# Side-chain swaps in a nanobody against a probable Fe(2+)-trafficking protein

A phenylalanine set between two prolines in a loop was the landmark of this site on the target, a probable Fe(2+)-trafficking protein from Chloroflexota. Most of the remaining site lay on helices. Nothing was measured at the bench: the structures were computed, and so was every outcome.

Target sequence: MTRETKTITVVQCVKLGQELPALDRPPFPGPLGQRIYDEISKYAYSQWQDQARLLINHYGLNMADPRSQEFLFEQMEAFLFDEGSGAAVAGAPVAGGKGGPARK

Starting nanobody: QLQLVESGGGLVQAGGSLRLSCTASGFSLIMGWFRQGPGKEREFVASIFVSSSTTYYADSVKGRFTISRDNAKNTLYLQMNSLKSEDTAVYYCAAYTFNPLPSLDFDEYWGKGTRVTVSS

In silico complex, binder last:
């Protein structure tokens, strides 16, 4: 028994396919930030953060470079919402990789 | 670390116009405007994605407010037209970047706010 009752907000997580704890708040404003809050569990978001670390390390991304942040932002949307994500798996951000189209 | 300085607030009559400015000290991925009216929670007004210039608006301000950015000056604007008394609030500039470590969450930065009062 916990010492205090906590209300846990849940979402129907579209990435993990089940009802799971929600994020505490939208990660940023606007329709995409709100959609993440409404449809993505904290656990799926954590999986994205693990993927982002892998991408940063694999490609040597410089987070002070706006293009690296834009690349990761696009990868986030694809990771969380793209059901057929195989085509987006290895986007080659800063160095001459193949251009995948941005997903919106 | 990232600093945001708003200006342009003031007293204006209903139906009037006002332009807010916010100068940022560095790069951000997303910038936006929020407002907090008397006795209310802070609410989203508008945002812009810096690289694409894609904009989003709260329903209550669509068609009346325009967000824009001057990249050379690193300055965000909010053009407010057809002002109503319910637009009375302290307006805050906000900016969002990825925190590179350890969480890779968005860092959120706020200005001190600029007061807008719309009188009838």
């Amino acid at each position: 028994m916990t010492r205090e009752t906590k209300t846990i907000t849940v979402v129907q997580c579209v990435k993990l396919g089940q009802e799971l704890p929600a994020l505490d708040r939208p990660p940023f404003p606007g329709p995409l930030g709100q959609r993440i809050y409404d449809e993505i569990s904290k656990y799926a978001y954590s999986q994205w953060q693990d993927q982002a670390r892998l991408l940063i390390n694999h490609y040597g991304l410089n987070m002070a470079d706006p293009r690296s942040q834009e690349f990761l932002f696009e990868q986030m949307e694809a990771f969380l919402f793209d059901e057929g994500s195989g085509a987006a798996v290895a986007g080659a951000p800063v160095a001459g990789g193949k251009g995948g189209p941005a997903r919106k | 670390q990232l600093q945001l300085v708003e200006s342009g607030g003031g007293l204006v009559q209903a139906g009037g116009s006002l332009r807010l400015s916010c100068t940022a000290s560095g790069f951000s991925l997303i910038m936006g405007w929020f407002r907090q009216g008397p006795g209310k929670e802070r609410e989203f007004v508008a945002s812009i994605f810096v690289s694409s210039s894609t904009t989003y608006y709260a329903d209550s301000v669509k068609g009346r407010f325009t967000i824009s950015r001057d990249n050379a000056k690193n300055t965000l604007y909010l053009q407010m037209n057809s002002l109503k008394s319910e637009d009375t609030a302290v307006y805050y500039c906000a900016a969002y970047t990825f925190n590179p470590l350890p969480s890779l969450d968005f860092d959120e930065y706020w200005g001190k706010g600029t007061r807008v009062t719309v009188s009838s």

Numbering is sequential along each chain and follows no antibody scheme. In the starting model, the target's Phe28 loop met the binder's Ile30, Phe34, Phe44, Phe49, Tyr56, Tyr96 and Phe106. The nanobody's first binding loop, CDR1, lay against the target helix carrying Gln69 and Phe73, while CDR3 reached across to the helix carrying Arg53. Each trial made one swap in the incumbent, the best design up to that point, and was judged against it.

## Trial 1: Leu29Phe

The Leu29Phe variant was scored, and the predicted verdict was detrimental. In CDR1, Leu29 had rested against the target's Gln69, Glu70 and Phe73. The phenylalanine kept Gln69 and Phe73 but lost Glu70, suggesting that a flat ring fitted this helix less well. New contacts elsewhere, including a hydrogen bond from binder Asp105 to target Gln49, did not compensate.

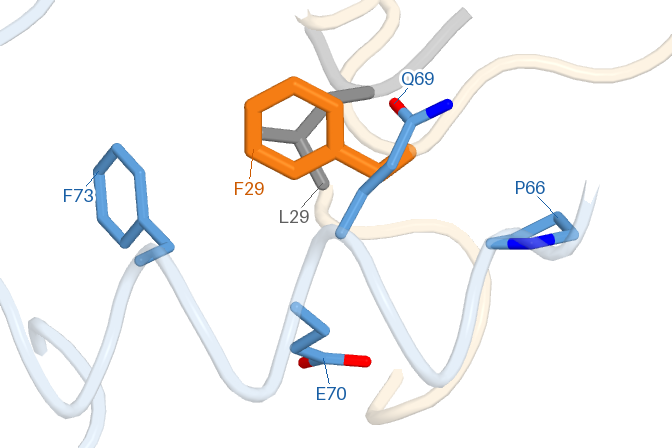
Leu29Phe, with the old side chain in gray, the new one in orange, and target Pro66, Gln69, Glu70 and Phe73 in blue. Only one of the repeated predictions is pictured each time, with dashes for its possible hydrogen bonds; the discussion ignores those that don't recur across predictions.

## Trial 2: Tyr96Asp

Tyr96Asp, when placed in the incumbent, shifted predicted binding sharply for the worse. Tyr96, at the base of CDR3, had covered the target's Phe28 and Pro29, and with aspartate the complex could not be modelled reliably. A short, charged side chain was probably a poor substitute for a ring against these nonpolar residues.

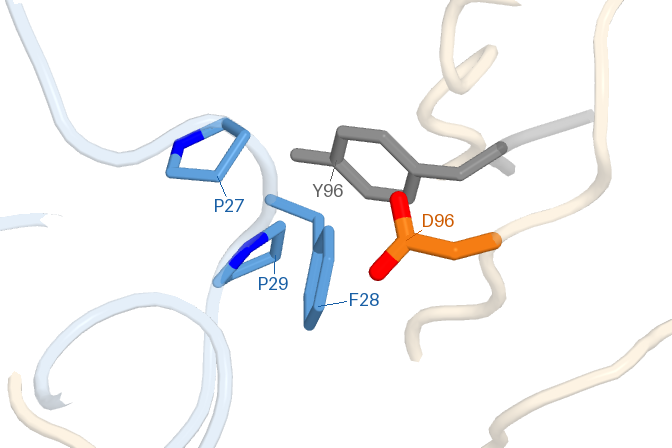
Tyr96Asp beside target Pro27, Phe28 and Pro29.

## Trial 3: Asp105Asn

The Asp105Asn change was about neutral for predicted binding. The binder's Asp105 had only grazed the target's Tyr45 and Gln49, whereas asparagine formed a hydrogen bond to Gln49. Such a bond may gain little when it merely replaces one to water. The incumbent kept its aspartate.

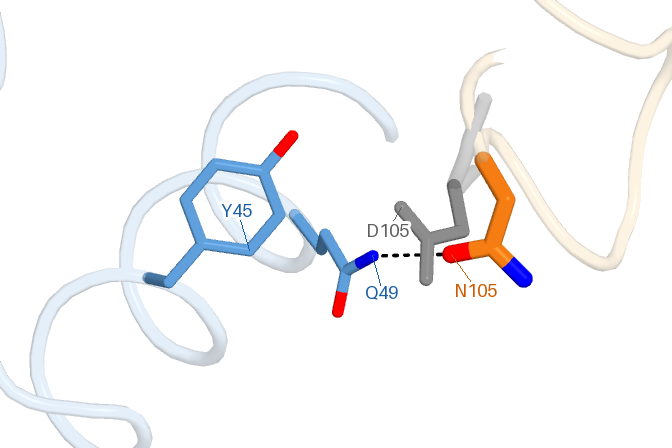
Asp105Asn near target Tyr45 and Gln49.

## Trial 4: Leu29His

For the Leu29His variant, the computed verdict was strongly detrimental. Leucine's packing against the target's Gln69, Glu70 and Phe73 gave way to an uncertain placement of the whole binder. Together with Leu29Phe, this suggested that the position preferred an aliphatic side chain, and that a polar ring cost more than a nonpolar one.

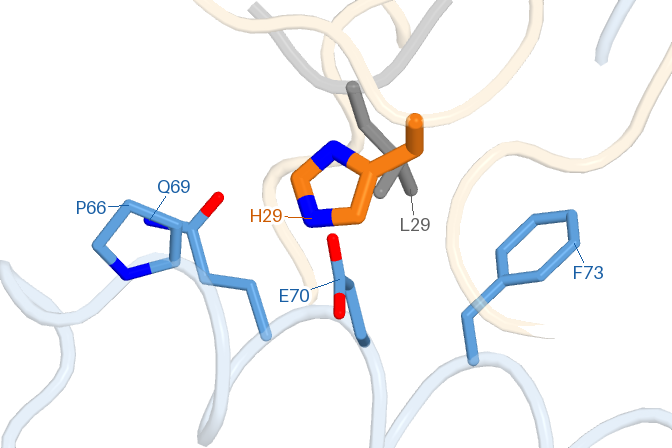
Leu29His with target Pro66, Gln69, Glu70 and Phe73.

## Trial 5: Ser47Arg

Placed in the incumbent, Ser47Arg moved modelled binding far in the unfavorable direction. Ser47, just ahead of CDR2, had sat at the edge of contact with the target's Pro29 and Gly30. The arginine variant gave no trustworthy arrangement, plausibly because a long, charged side chain had no room beside the loop.

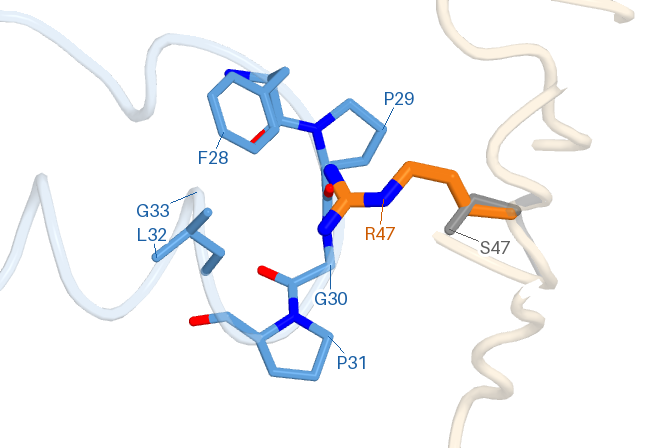
Ser47Arg laid onto the earlier design's pose, with target residues Phe28 through Gly33.

## Trial 6: Ile30Leu

The Ile30Leu change hurt predicted binding. The binder's Ile30 had leaned on target Phe28, while leucine found no consistent partner. Binder Phe27 also lost target Gln69, although binder Ser52 gained hydrogen bonds to target Glu70. Since leucine and isoleucine are isomers, the position of the branch probably mattered more than hydrophobicity.

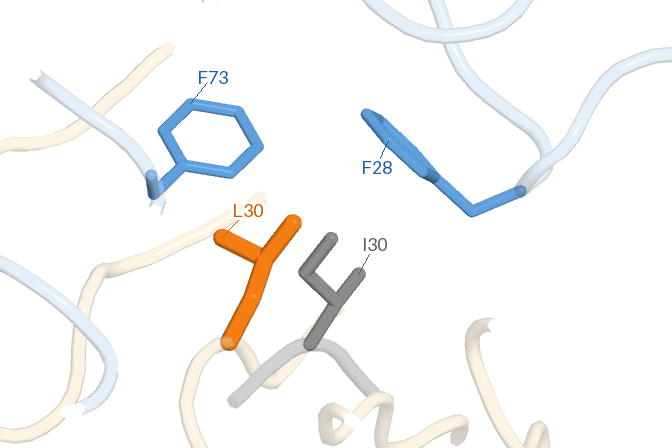
Ile30Leu next to target Phe28 and Phe73.

## Trial 7: Phe106His

Scoring the Phe106His variant returned a strongly detrimental prediction. Phe106 in CDR3 had bridged the target's loop, at Pro27 and Phe28, and its helix, at Phe73 and Met76. With histidine, no dependable complex emerged. The smaller, more polar ring presumably filled this greasy patch poorly.

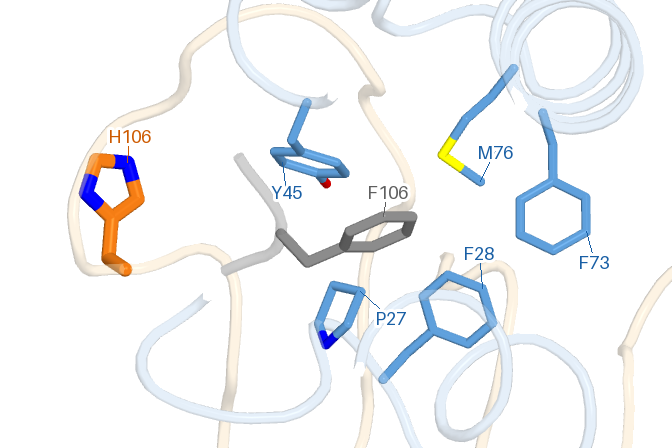
Phe106His laid onto the earlier design's pose, among target Pro27, Phe28, Tyr45, Phe73 and Met76.

## Trial 8: Phe49Trp

Phe49Trp, introduced into the incumbent, shifted computed binding unfavorably. Phe49 in CDR2 had touched both Phe28 and Phe73 of the target, but tryptophan retained only Phe73. The larger ring system apparently could not sit where it reached loop and helix together.

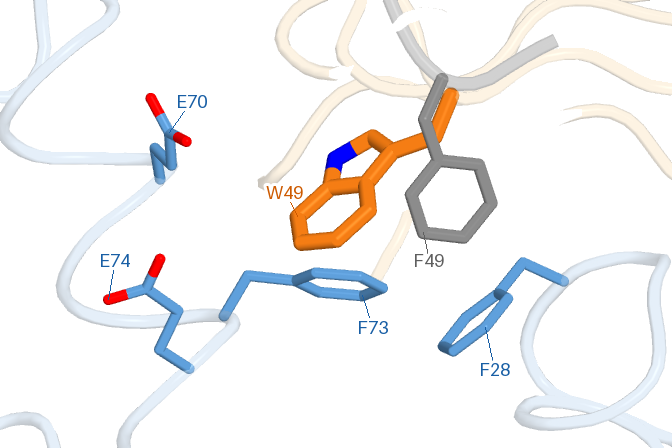
Phe49Trp with target Phe28, Glu70, Phe73 and Glu74.

## Trial 9: Phe27Lys

The Phe27Lys change was predicted to hurt binding badly. Phe27 in CDR1 had lain against the target's Pro66 and Gln69, and the lysine variant could not be positioned with any certainty. Aromatic rings pair well with proline, and a flexible, charged chain probably offered no equivalent surface.

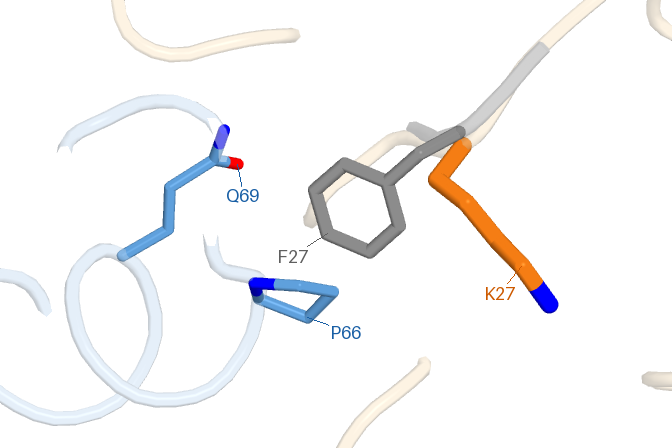
Phe27Lys beside target Pro66 and Gln69.

## Trial 10: Tyr96Glu

The Tyr96Glu variant drew a computed verdict of strongly detrimental. As with aspartate, replacing the ring that covered target Phe28 and Pro29 left the binding mode unresolved. The extra methylene brought no rescue, which pointed to the charge, the missing ring or both.

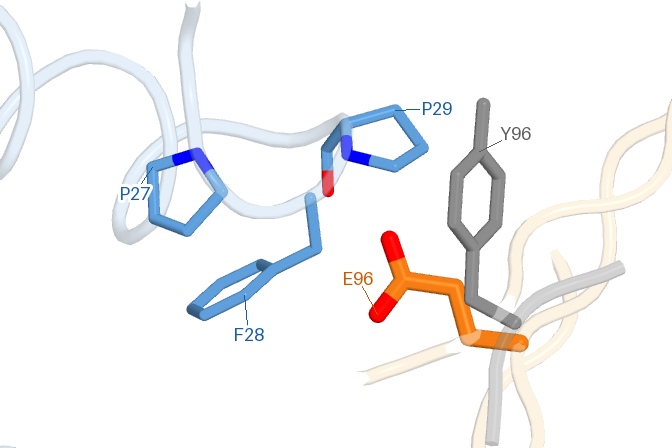
Tyr96Glu near target Pro27, Phe28 and Pro29.

## Trial 11: Phe49Tyr

Phe49Tyr, when placed in the incumbent, shifted predicted binding favorably and was carried forward. The ring kept the target's Phe28 and Phe73, and the side chain added a hydrogen bond to the backbone of Pro29. Elsewhere, hydrogen bonds appeared from the binder's Phe98 backbone to target Gln69 and from binder Asp105 to target Gln49. Unlike tryptophan, tyrosine seemed to preserve the fit while its hydroxyl gave the loop a polar partner.

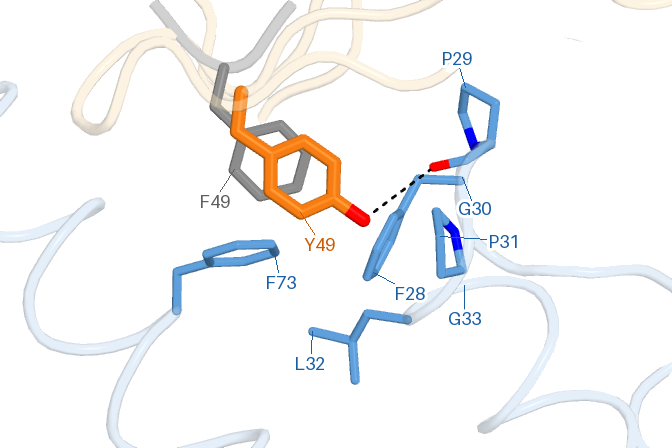
Phe49Tyr with target residues Phe28 through Gly33 and Phe73.

## Trial 12: Pro102Gly

The Pro102Gly change helped predicted binding and joined Tyr49 in the incumbent. Pro102 in CDR3 had made a backbone hydrogen bond to target Arg53. Glycine only brushed that residue in this model, and binder Leu101 lost its contact with target Ile56. The contacts did not explain the gain, though glycine may have relieved backbone strain.

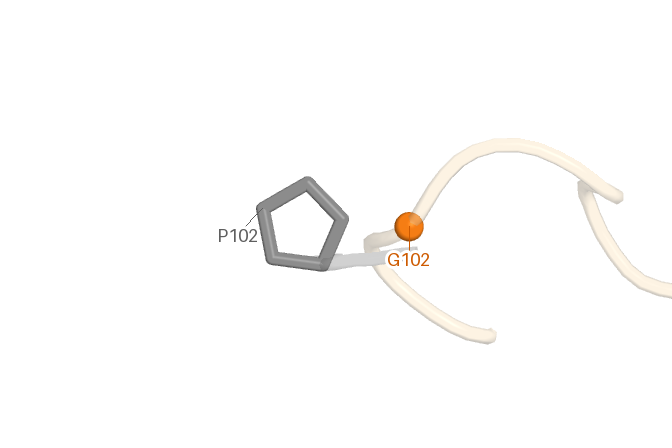
Pro102Gly, with no target residue close enough to be drawn.

## Trial 13: Tyr56Met

The Tyr56Met variant was scored as beneficial for modelled binding and became the incumbent. Methionine, just past CDR2, met the target's Gly30 and Pro31, as tyrosine had. The difference lay nearby, where the binder's Tyr49 and Thr54 both gained contact with Pro31. A slimmer, more flexible side chain may have let these neighbors close around the loop.

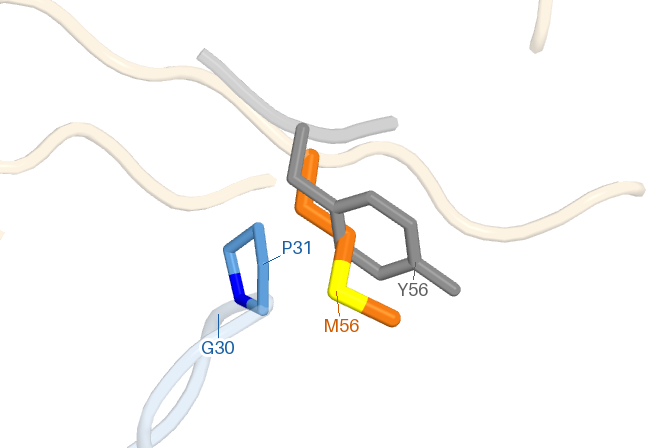
Tyr56Met against target Gly30 and Pro31.

## Trial 14: Leu104Val

Leu104Val, set into the incumbent, left predicted binding about where it was and was not kept. Leu104 in CDR3 had spanned the target's Gln49, Ala52, Arg53 and Ile56, and the shorter valine reached all but Ile56. Binder Pro100 gained packing and a backbone-to-backbone hydrogen bond with target Ala64, perhaps offsetting that loss.

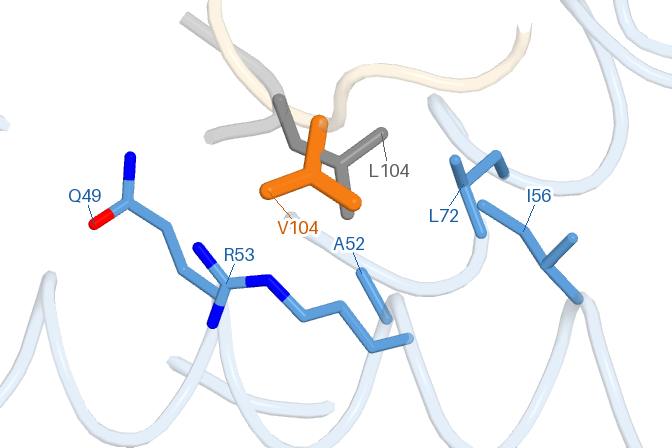
Leu104Val with target Gln49, Ala52, Arg53, Ile56 and Leu72.

## Trial 15: Ser47Trp

The Ser47Trp change hurt computed binding severely. The binder's Ser47 by now sat against target Pro29, and tryptophan extended that contact to Gly30 and Pro31. However, binder Phe44 lost Pro29, while binder Tyr49 gained target Phe73 but gave up Gly30 and its hydrogen bond to Pro29. Bulk here seemed to displace the loop from its other partners, which would also fit the arginine result.

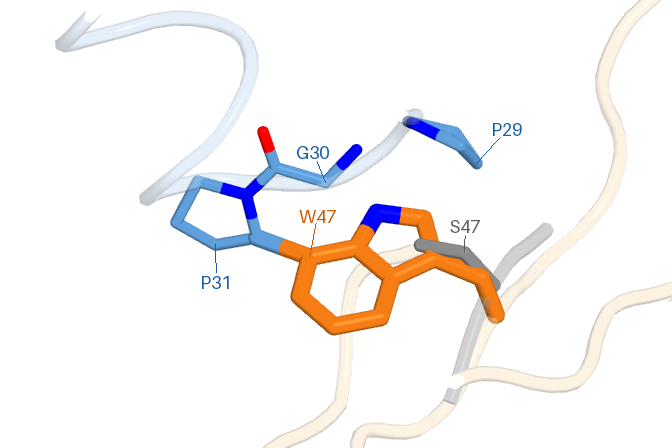
Ser47Trp beside target Pro29, Gly30 and Pro31.

## Trial 16: Pro100Phe

For the Pro100Phe variant, the predicted verdict was inconsequential. Pro100 in CDR3 had made only glancing contact with target Met63, whereas phenylalanine settled against Met63 and Ala64. The added packing brought no clear benefit, for reasons the contacts did not reveal, and proline stayed.

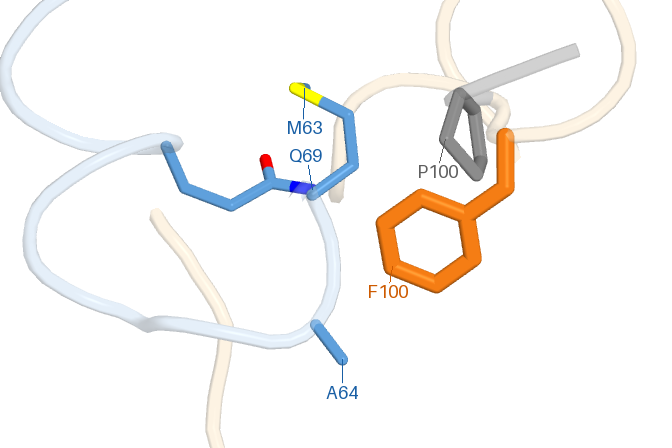
Pro100Phe near target Met63, Ala64 and Gln69.

## Trial 17: Ile30Leu

Ile30Leu, placed this time in the updated incumbent, shifted predicted binding steeply downward. The binder's Ile30 had come to touch the target's Phe28, Pro29 and Phe73, of which leucine held only Phe28. Binder Phe44 and Ser47 lost Pro29, and binder Tyr49 lost Phe28, despite new contacts elsewhere. The penalty exceeded that in trial 6, possibly because more of the interface now depended on isoleucine's shape.

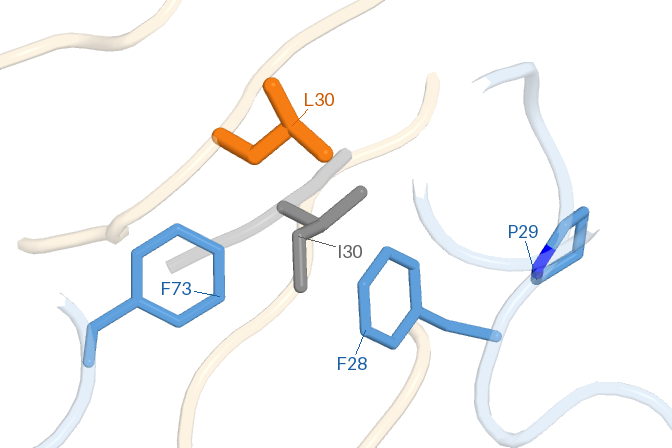
Ile30Leu with target Phe28, Pro29 and Phe73.

## Trial 18: Leu104Lys

The Leu104Lys change hurt modelled binding. Leucine's contacts with the target's Gln49, Ala52, Arg53 and Ile56 disappeared, and the lysine ended up near target Arg25, another positive charge. Binder Phe98 also traded target Met63 and Gln69 for Trp48. Since valine had been tolerated, lost nonpolar packing and charge repulsion were the likely causes.

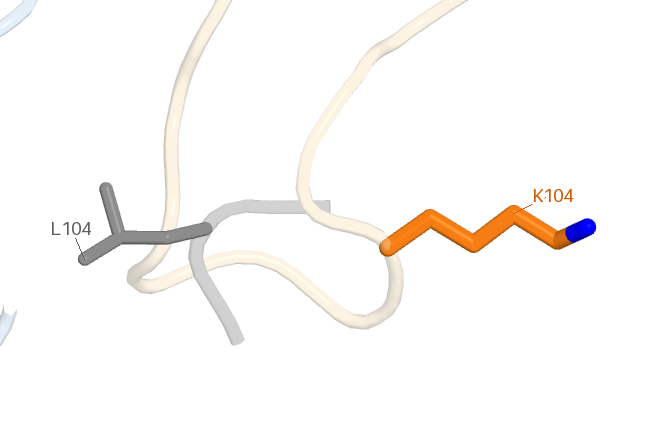
Leu104Lys, with the old binder laid onto the new pose and no target residue near enough to be drawn.

## Trial 19: Phe98Ile

The Phe98Ile variant was scored, and its predicted effect was inconsequential. Phe98 in CDR3 had contacted the target's Met63, Gln69, Leu72 and Phe73. Isoleucine kept Met63, Leu72 and the backbone hydrogen bond to Gln69, while binder Leu104 lost target Gln49. A smaller hydrophobe apparently sufficed, but the incumbent retained phenylalanine.

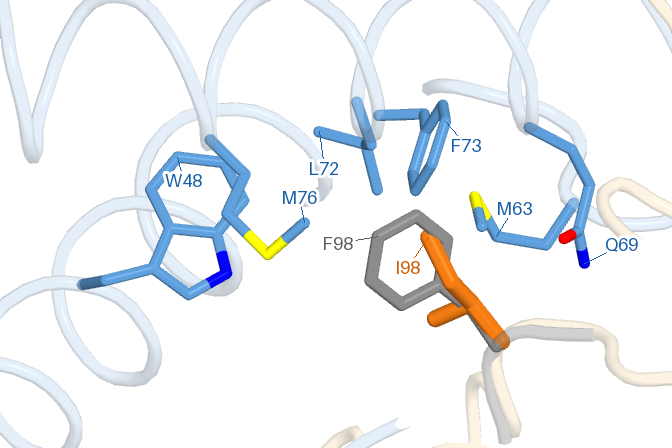
Phe98Ile among target Trp48, Met63, Gln69, Leu72, Phe73 and Met76.

## The final design: Phe49Tyr/Tyr56Met/Pro102Gly

The best design overall carried Phe49Tyr/Tyr56Met/Pro102Gly. It ranked far above the start in predicted binding, and its interface was modelled with confidence.

Final nanobody: QLQLVESGGGLVQAGGSLRLSCTASGFSLIMGWFRQGPGKEREFVASIYVSSSTTMYADSVKGRFTISRDNAKNTLYLQMNSLKSEDTAVYYCAAYTFNPLGSLDFDEYWGKGTRVTVSS

In this model, the binder's Tyr49 lay along target residues Phe28 through Leu32 and hydrogen-bonded to the backbone of Pro29, Gly30, Leu32 and Gly33. Binder Met56 covered target Gly30 and Pro31, and binder Gly102 showed the backbone hydrogen bond to target Arg53 that had been missing in trial 12.

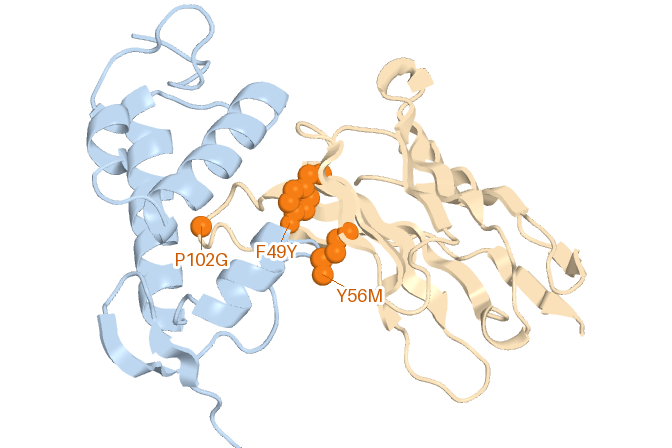
The whole final complex, with the target pale blue, the binder pale orange and the Phe49Tyr/Tyr56Met/Pro102Gly side chains as orange spheres.

## What this target wants from a binder

The predictions favored a closely fitted, mostly nonpolar surface around the target's Phe28, Pro29 and Phe73. On the binder, that meant isoleucine at 30, tyrosine at 96 and phenylalanine at 106, with a tyrosine at 49 able to bond to the loop's backbone. Serine suited the tight space at 47, and methionine outperformed tyrosine at 56.

Along the target's helices, the models favored the binder's Phe27 and Leu29, with hydrophobic side chains at 98 and 104, where somewhat smaller ones were tolerated. Glycine was preferred to proline at 102, while extra bulk at 100 or an amide at 105 made little difference.

The swaps to avoid, by these predictions, were those that put charge at binder positions 27, 96 or 104, histidine at 106, a ring at 29, bulk at 47, tryptophan at 49 or leucine at 30. Added contacts alone were a poor guide, since even a side chain that touched more of the target fared badly when its neighbors lost their hold on the loop.